Designing a minibinder for a tick RING-type domain protein

The target is a RING-type domain-containing protein from Ixodidae.

Target sequence: MIPEVHPYTVLGFSGNLNWSTFNFVKPIDDIRVCSACGVVARKTAFLSCRHVLCEPCYEQWKTGVKVCFLDGELCPEDEVHWMQFPEEKMMSRQVGDA

Starting binder sequence: SAREVYAYLELAMEALEEMEFENKESLRAIYEYLYDRLAAFIDEMGASDEVRYEALSRLRRLYEYLMRKQ

Co-folded model of the target and the binder:
């Protein structure tokens, strides 16, 4: 049996963790993972189209036409819901060998 | 299979419990997404009506609990 690990780059957590890769034993729920770039982010924006953006991707998205990049429907900025993934919960996830 | 459904349910419940909400509208929006996601997964797996009812009811009860705490 080959142990399955799920690699992610993390963003927005303290210290030198930014852009580090973690090999999680369990997959991280998609509401924690940026739909545009795939990072596990401490802070994510949940758009009305139900896609999730990390803060840098959100900032880029809001400077353009605010539409879903998959279906083209408007995603009003005032309908964005911010979520946080607490660092202690992220750090408590089991990691495997890289 | 039913085992896969319950594992997916646990992921949704964990996500909802860990979330820091600014307001009830955010809680509702995320819950509706997770509910629809779970329901679609259950349909894809072809799980029984009994498994479907139990799994969706557990997620709904967690949501109702969190809404009352707000």
């Amino acid at each position: 049996m080959i142990p399955e690990v799920h690699p992610y780059t993390v963003l927005g957590f303290s210290g030198n963790l930014n852009w580090s890769t973690f090999n999680f034993v369990k997959p991280i729920d998609d509401i924690r993972v940026c739909s545009a770039c795939g990072v596990v982010a401490r802070k994510t924006a949940f758009l009305s189209c139900r896609h999730v953006l990390c803060e840098p991707c959100y900032e880029q998205w809001k400077t353009g036409v605010k539409v879903c990049f998959l279906d083209g429907e408007l995603c009003p900025e005032d309908e964005v819901h911010w979520m946080q993934f607490p660092e202690e919960k992220m750090m408590s996830r089991q990691v495997g060998d890289a | 299979s039913a085992r896969e459904v319950y594992a997916y349910l646990e992921l949704a419940m964990e996500a909802l419990e860990e979330m820091e909400f600014e307001n009830k509208e955010s809680l509702r929006a995320i819950y509706e997404y997770l509910y629809d996601r779970l329901a679609a997964f259950i349909d894809e797996m072809g799980a029984s009506d009994e498994v479907r009812y139990e799994a969706l009811s557990r997620l709904r009860r967690l949501y109702e609990y969190l809404m009352r705490k707000q």

All structures and binding effects described here are computed predictions, not measurements.

The first mutant changes the starting binder by Glu18Lys, Glu22Gly and Arg37Lys. Glu18 forms salt bridges with target Arg32 and Arg93 and rests against target Lys89, Glu22 grazes target Trp82, and Arg37 pairs with target Asp29 and Asp30. Predicted binding is far weaker, with no reliable placement of the binder. A lysine at position 18 would face a positively charged patch, so repulsion is a plausible contributor.

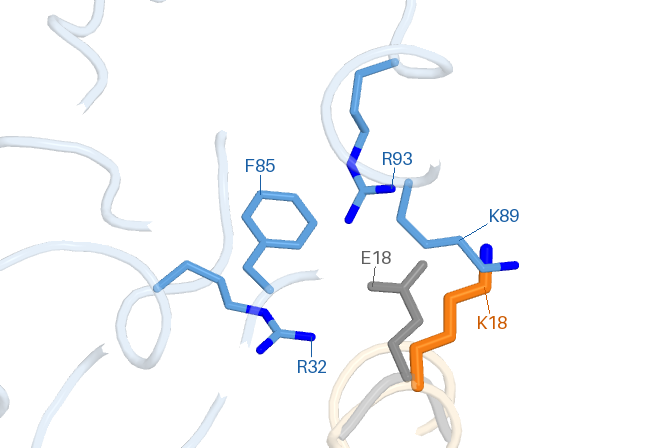
Glu18Lys is overlaid on the starting pose near target Arg32, Lys89 and Arg93, with the old side chain gray, the new one orange and target residues blue. Only one of the repeated predictions is pictured each time, with dashes for its possible hydrogen bonds; the text goes by what most predictions agree on, which may be fewer bonds.

Met19Val, Ser26Lys and Tyr33Phe come next. Met19 touches target Met83, and Ser26 hydrogen-bonds to target His81. Tyr33 lies against the target's Asp30, Ile31, Phe46 and Arg50, also hydrogen-bonding to Asp30. This mutant underperforms badly in silico and has no dependable pose. Shortening residue 19, lengthening residue 26 or removing the tyrosine hydroxyl could each be responsible.

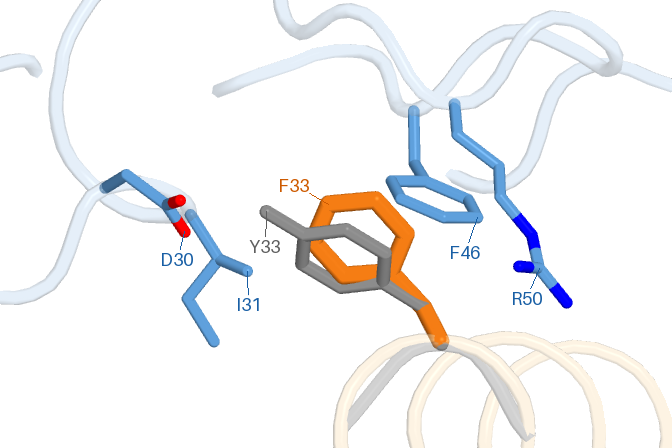
Tyr33Phe is overlaid on the starting pose beside target Asp30, Ile31, Phe46 and Arg50.

In the combination Ala15Ile, Glu25Gln and Ile30Trp, the original Ala15 contacts target Ile31, Glu25 brushes target His81, and Ile30 sits against target Phe46 and Met83. The mutant ranks far worse, and its position on the target is uncertain. One suspect is the large tryptophan ring, which may not fit the hydrophobic space that isoleucine occupies.

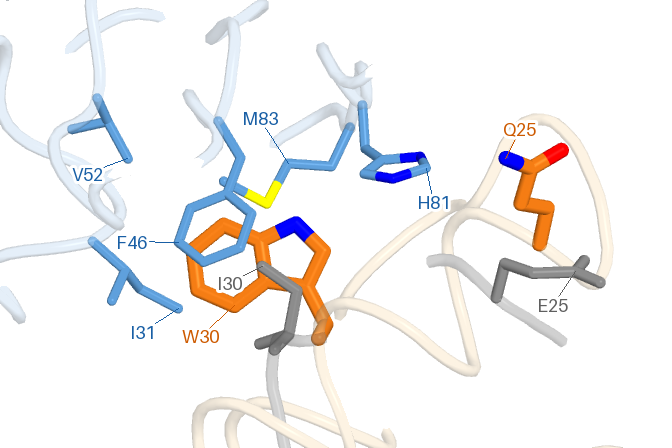
Ile30Trp and Glu25Gln are shown with target Ile31, Phe46, His81 and Met83.

Another mutant carries Met19Phe, Glu20Val and Ile30Val. In the binder's loop, Met19 touches target Met83, while Glu20 only skims target Trp82, Gln84 and Pro86. Ile30, on the second helix, meets target Phe46 and Met83. The modelled interface improves greatly, and all three substitutions are kept in what becomes the current lead.

Phe19 now spreads across the target's Ile31, Arg32, Met83, Gln84 and Phe85, and Val30 retains its predecessor's partners. Val20 and Glu22 make backbone-to-backbone hydrogen bonds with target Gln84 and Trp82, respectively, and binder Phe21 reaches target Met83. Although Tyr33 and Arg37 lose their links to target Asp30, the aromatic ring and the pairing of the loop with a target strand probably more than compensate. No single substitution can claim the gain.

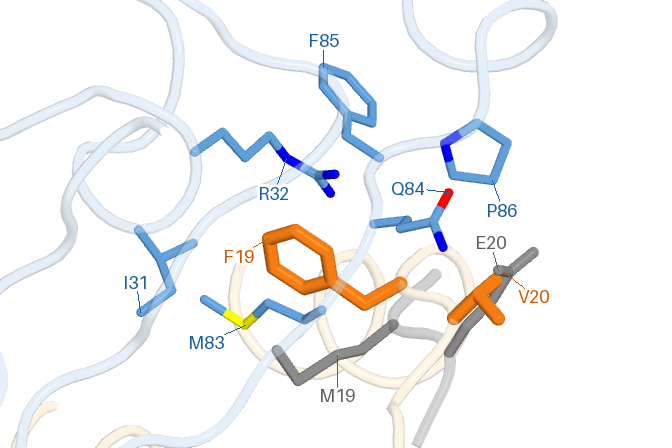
Met19Phe and Glu20Val appear with target Ile31, Arg32, Met83, Gln84, Phe85 and Pro86.

Glu14Gln, Glu18Asp and Ser26Ala are then applied to the current lead. Glu14 pairs with target Arg93, Glu18 with target Arg32 and Arg93, and Ser26 hydrogen-bonds to target His81. The set is expected to reduce affinity sharply. Gln14 still touches Arg93 but cannot form a salt bridge, and Ala26 touches His81 without a hydrogen bond. Asp18 keeps its bridges and adds one to target Lys89, so the lost charge at position 14 is a plausible cost.

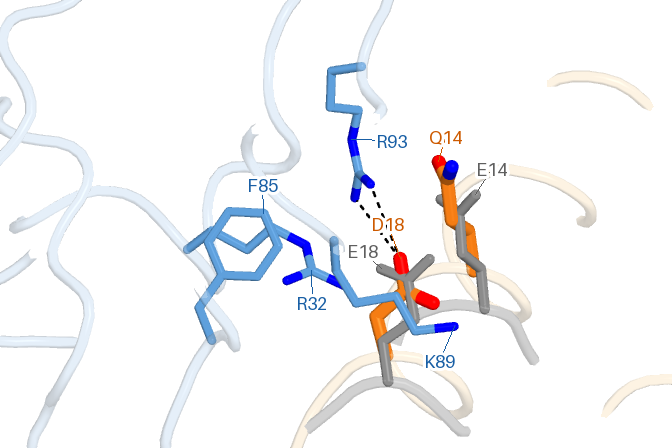
Glu18Asp and Glu14Gln are shown with target Arg32, Lys89 and Arg93.

With Phe19Ile, Ala29Ile and Glu32Lys, the residues replaced are the broadly engaged Phe19, an alanine against target Phe46 and His81, and a glutamate at the fringe of target Arg50. Predicted binding is weaker. Ile29 keeps the same partners, but Ile19 no longer reaches target Gln84 or Phe85, and binder Glu22 loses its hydrogen bonds to target Trp82. Lys32 also brings positive charge near Arg50. A looser loop and repulsion may both contribute.

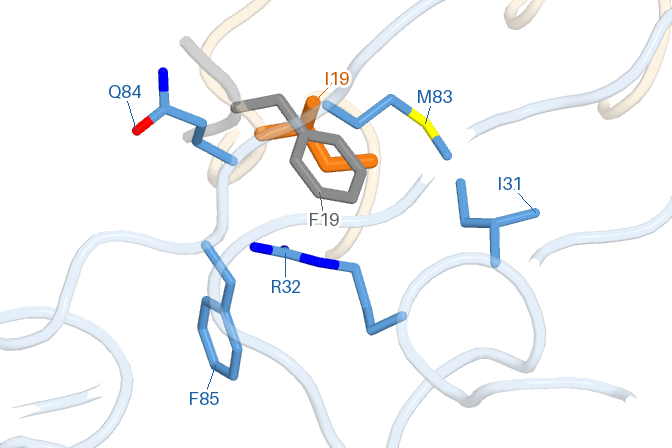
Phe19Ile is shown among target Ile31, Arg32, Met83, Gln84 and Phe85.

The next substitutions are Glu22Ala, Val30Ala and Glu32Lys. Glu22 lies against target Trp82 and hydrogen-bonds to its backbone, Val30 contacts target Phe46 and Met83, and Glu32 is just within reach of target Arg50. The result ranks far below the current lead, with no trustworthy binding arrangement. The alanines may leave too little side chain against the target, while Lys32 could again be repelled.

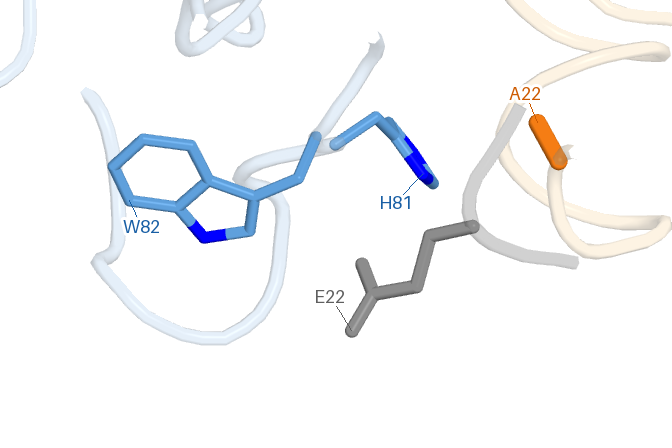
Glu22Ala is overlaid on the current lead's pose near target His81 and Trp82.

Val20Ile, Glu25Arg and Arg37Tyr alter a valine whose backbone bonds to target Gln84, a glutamate that hardly meets target His81, and an arginine paired with target Asp29. This mutant underperforms in silico. Ile20 preserves the backbone bond and adds contact with target Pro86, and Arg25 settles against His81. Tyr37, however, finds no lasting partner, making the missing salt bridge a likely cause.

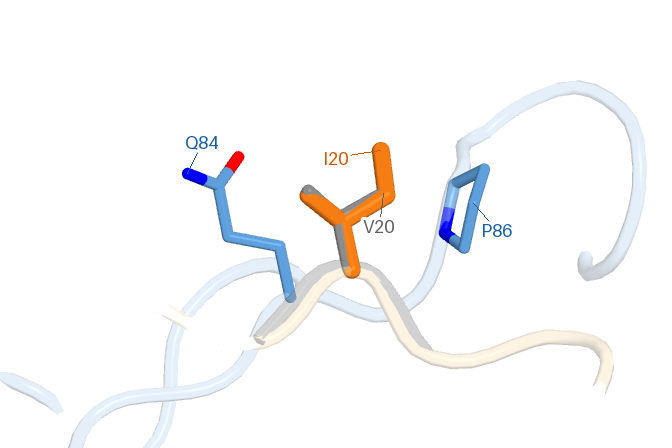
Val20Ile is shown beside target Gln84 and Pro86.

Glu18Lys returns, now with Phe21Met and Tyr33Leu. Glu18 engages the target's Arg32, Lys89 and Arg93, Phe21 touches target Met83, and Tyr33 covers target Ile31, Phe46 and Arg50. Predicted binding is much weaker, and the binder cannot be placed with confidence. Charge reversal is again suspect, though the loss of two aromatic rings may matter too.

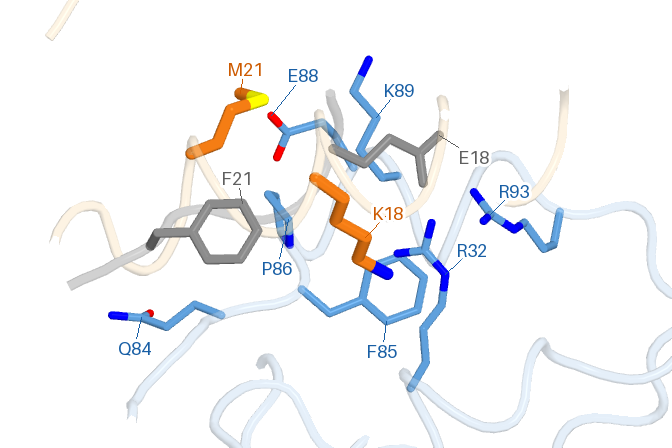
Glu18Lys and Phe21Met are overlaid on the current lead's pose near target Arg32, Gln84, Phe85, Pro86, Lys89 and Arg93.

A further mutant combines Ala15Ile, Ser26Ala and Leu66Lys. Ala15 makes only marginal contact with target Ile31 and Arg32, Ser26 hydrogen-bonds to target His81, and Leu66, on the third helix, has no stable contact with the target. These changes are expected to enhance affinity, and all three pass into the current lead.

Ile15 rests against target Asp29 and Ile31, and binder Val30 now reaches Ile31 too. Ala26 stays against His81, and Lys66 remains off the interface. Fuller hydrophobic cover of Ile31 is the likeliest benefit. Ala15Ile and Ser26Ala each appeared earlier in poorly ranked mutants, a reminder that a group's outcome does not judge each member.

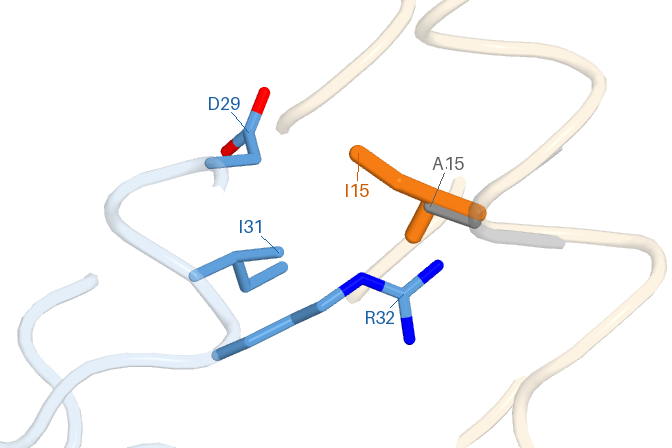
Ala15Ile is shown with target Asp29, Ile31 and Arg32.

Phe19Val, Glu25Gln and Arg37Gly follow. Phe19 spans the target surface from Ile31 to Phe85, Glu25 is peripheral to target His81, and Arg37 bridges to target Asp29. The modelled interface deteriorates markedly. Val19 reaches only target Met83, Gly37 has no stable partner, and Gln25 stays peripheral. As with isoleucine, a smaller branched residue at position 19 seems unable to replace the ring, though the lost bridge may share the blame.

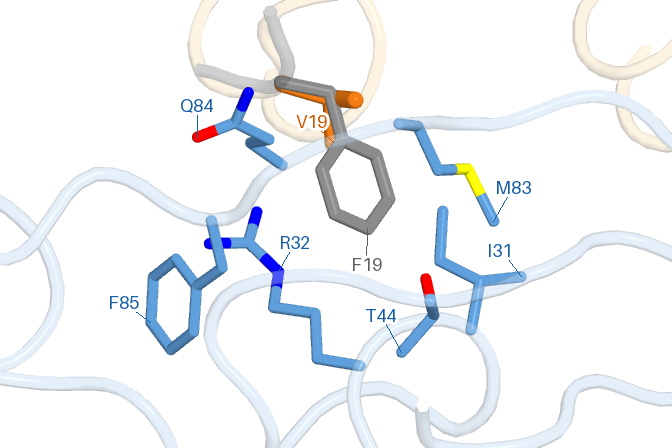
Phe19Val is shown with target Ile31, Arg32, Met83, Gln84 and Phe85.

Next come Glu18Asp, Val20Glu and Glu44Arg. Glu18 pairs with target Arg32 and Arg93, Val20 bonds through its backbone to target Gln84, and Glu44 has no consistent target contact. The mutant ranks worse. Asp18 bridges to Arg32 and target Lys89 but loses Arg93, perhaps because it is shorter. Glu20 keeps the backbone bond and touches target Pro86, but approaches the similarly charged target Glu88. Arg44 remains unengaged.

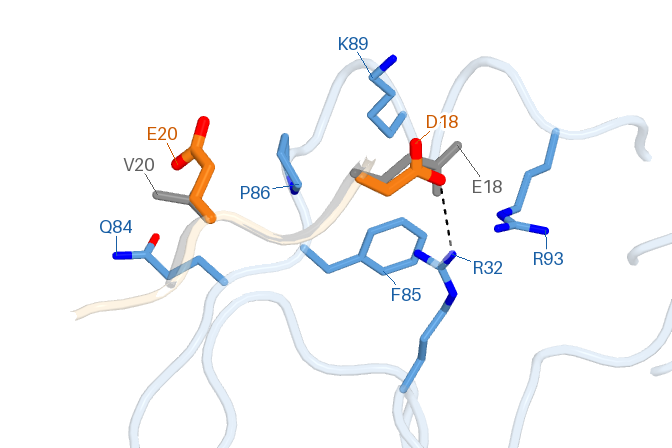
Glu18Asp and Val20Glu are shown with target Arg32, Gln84, Pro86, Lys89 and Arg93.

Glu18Asp and Val20Glu are also tried with Glu14Gln, which replaces the glutamate paired with target Arg93. Here predicted binding is far weaker than for the current lead. Asp18 bridges to both target Arg32 and Arg93, and Glu20 holds the backbone bond to target Gln84, but Gln14 offers Arg93 only a hydrogen bond. The steeper drop than in the preceding mutant suggests that charge at position 14 matters, although the two also differ at position 44.

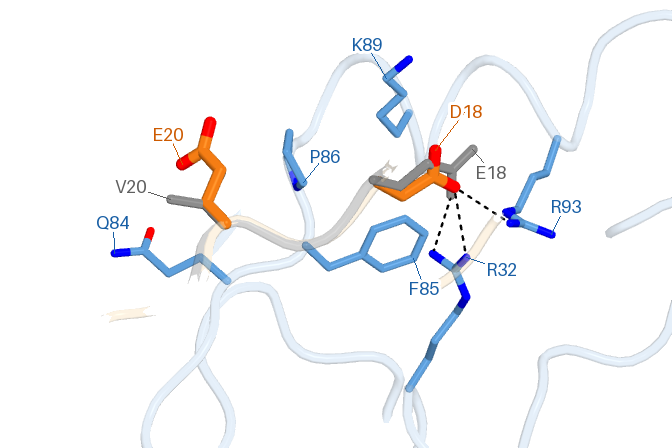
Glu18Asp and Val20Glu appear beside target Arg32, Gln84, Phe85, Pro86, Lys89 and Arg93.

Glu22Leu, Tyr33Phe and Asp36Glu involve the glutamate bonded to target Trp82, the tyrosine over target Ile31, Phe46 and Arg50, and the aspartate paired with Arg50. In silico, this mutant underperforms by a wide margin. Yet all three new residues keep those interactions, and binder Leu11 gains contact with target Asp29. The contacts do not explain the loss.

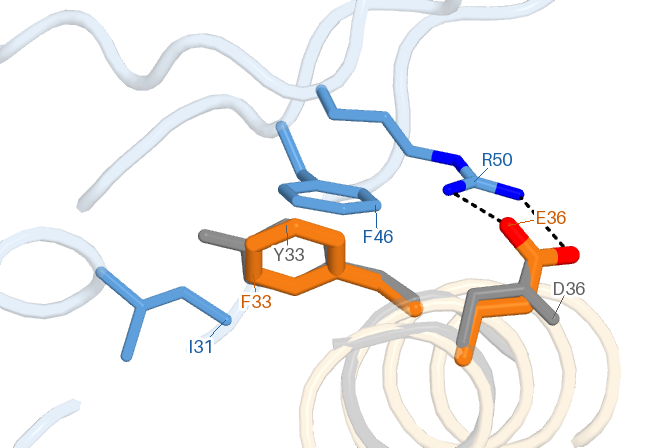
Tyr33Phe and Asp36Glu are shown with target Ile31, Phe46 and Arg50.

Glu18Met, Ala26Met and Arg37His replace the glutamate bridging target Arg32 and Arg93, the alanine against target His81, and the arginine paired with target Asp29. A large reduction in affinity is predicted, and no credible pose emerges. Removing charge from both sites probably costs their salt bridges, and methionine may crowd His81.

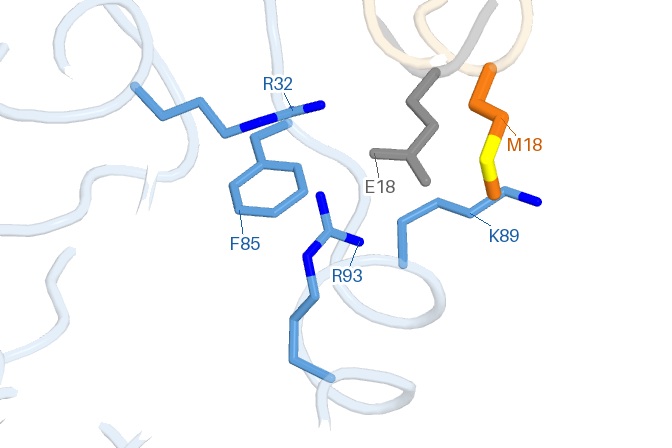
Glu18Met is overlaid on the current lead's pose near target Arg32, Lys89 and Arg93.

Val20Glu is then combined with Glu25Ala and Glu32Asp. Val20 makes its backbone bond to target Gln84, while Glu25 and Glu32 only graze target His81 and Arg50, respectively. Predicted binding is essentially unchanged, and the current lead stays. Glu20 keeps the bond and touches target Pro86, and the other two remain marginal. A backbone bond can survive a side-chain swap, which suggests that the earlier losses with Val20Glu owed more to its companions.

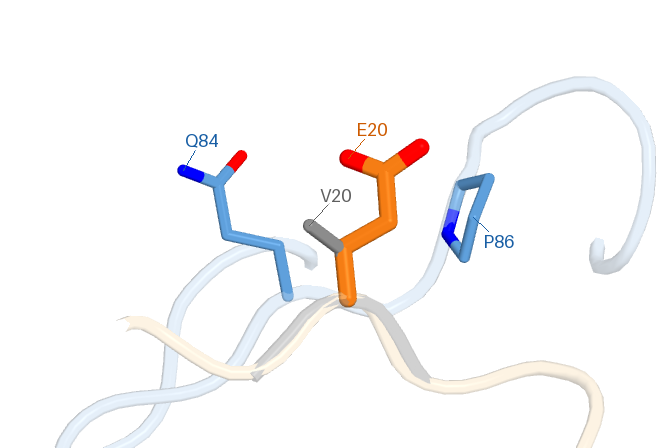
Val20Glu is shown next to target Gln84 and Pro86.

The best design overall carries Ala15Ile, Met19Phe, Glu20Val, Ser26Ala, Ile30Val and Leu66Lys. It ranks far better than the starting binder, and its interface is predicted with confidence.

Final binder sequence: SAREVYAYLELAMEILEEFVFENKEALRAVYEYLYDRLAAFIDEMGASDEVRYEALSRLRRLYEYKMRKQ

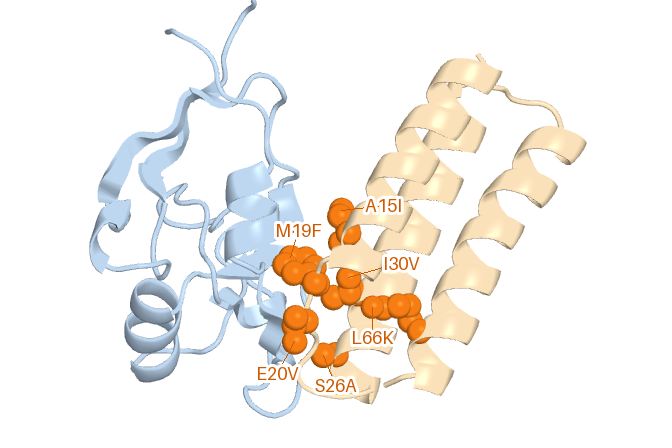
The final complex shows the target in pale blue and the binder in pale orange, with side chains that differ from the start as orange spheres.

For this target, the predictions favor a hydrophobic center over its Ile31, Phe46 and Met83. On the binder, that means phenylalanine at 19 and 21, isoleucine at 15, a medium branched residue such as valine at 30, and tyrosine at 33. Alanines at 26 and 29 suit the surface by target His81. The backbones of binder residues 20 and 22 should pair with target Gln84 and Trp82, with some side-chain freedom at 20 and glutamate preferred at 22.

Around this center, the predictions favor complementary charges: binder Glu14 and Glu18 for the target's Arg32, Lys89 and Arg93, binder Asp36 for target Arg50, and binder Arg37 for target Asp29. Since substitutions came in groups, the warnings are inferences. Avoid neutralizing, reversing or shortening the acids at 14 and 18, replacing Tyr33 or Arg37, shrinking Phe19, and placing long side chains at 26, tryptophan or alanine at 30, or lysine at 32.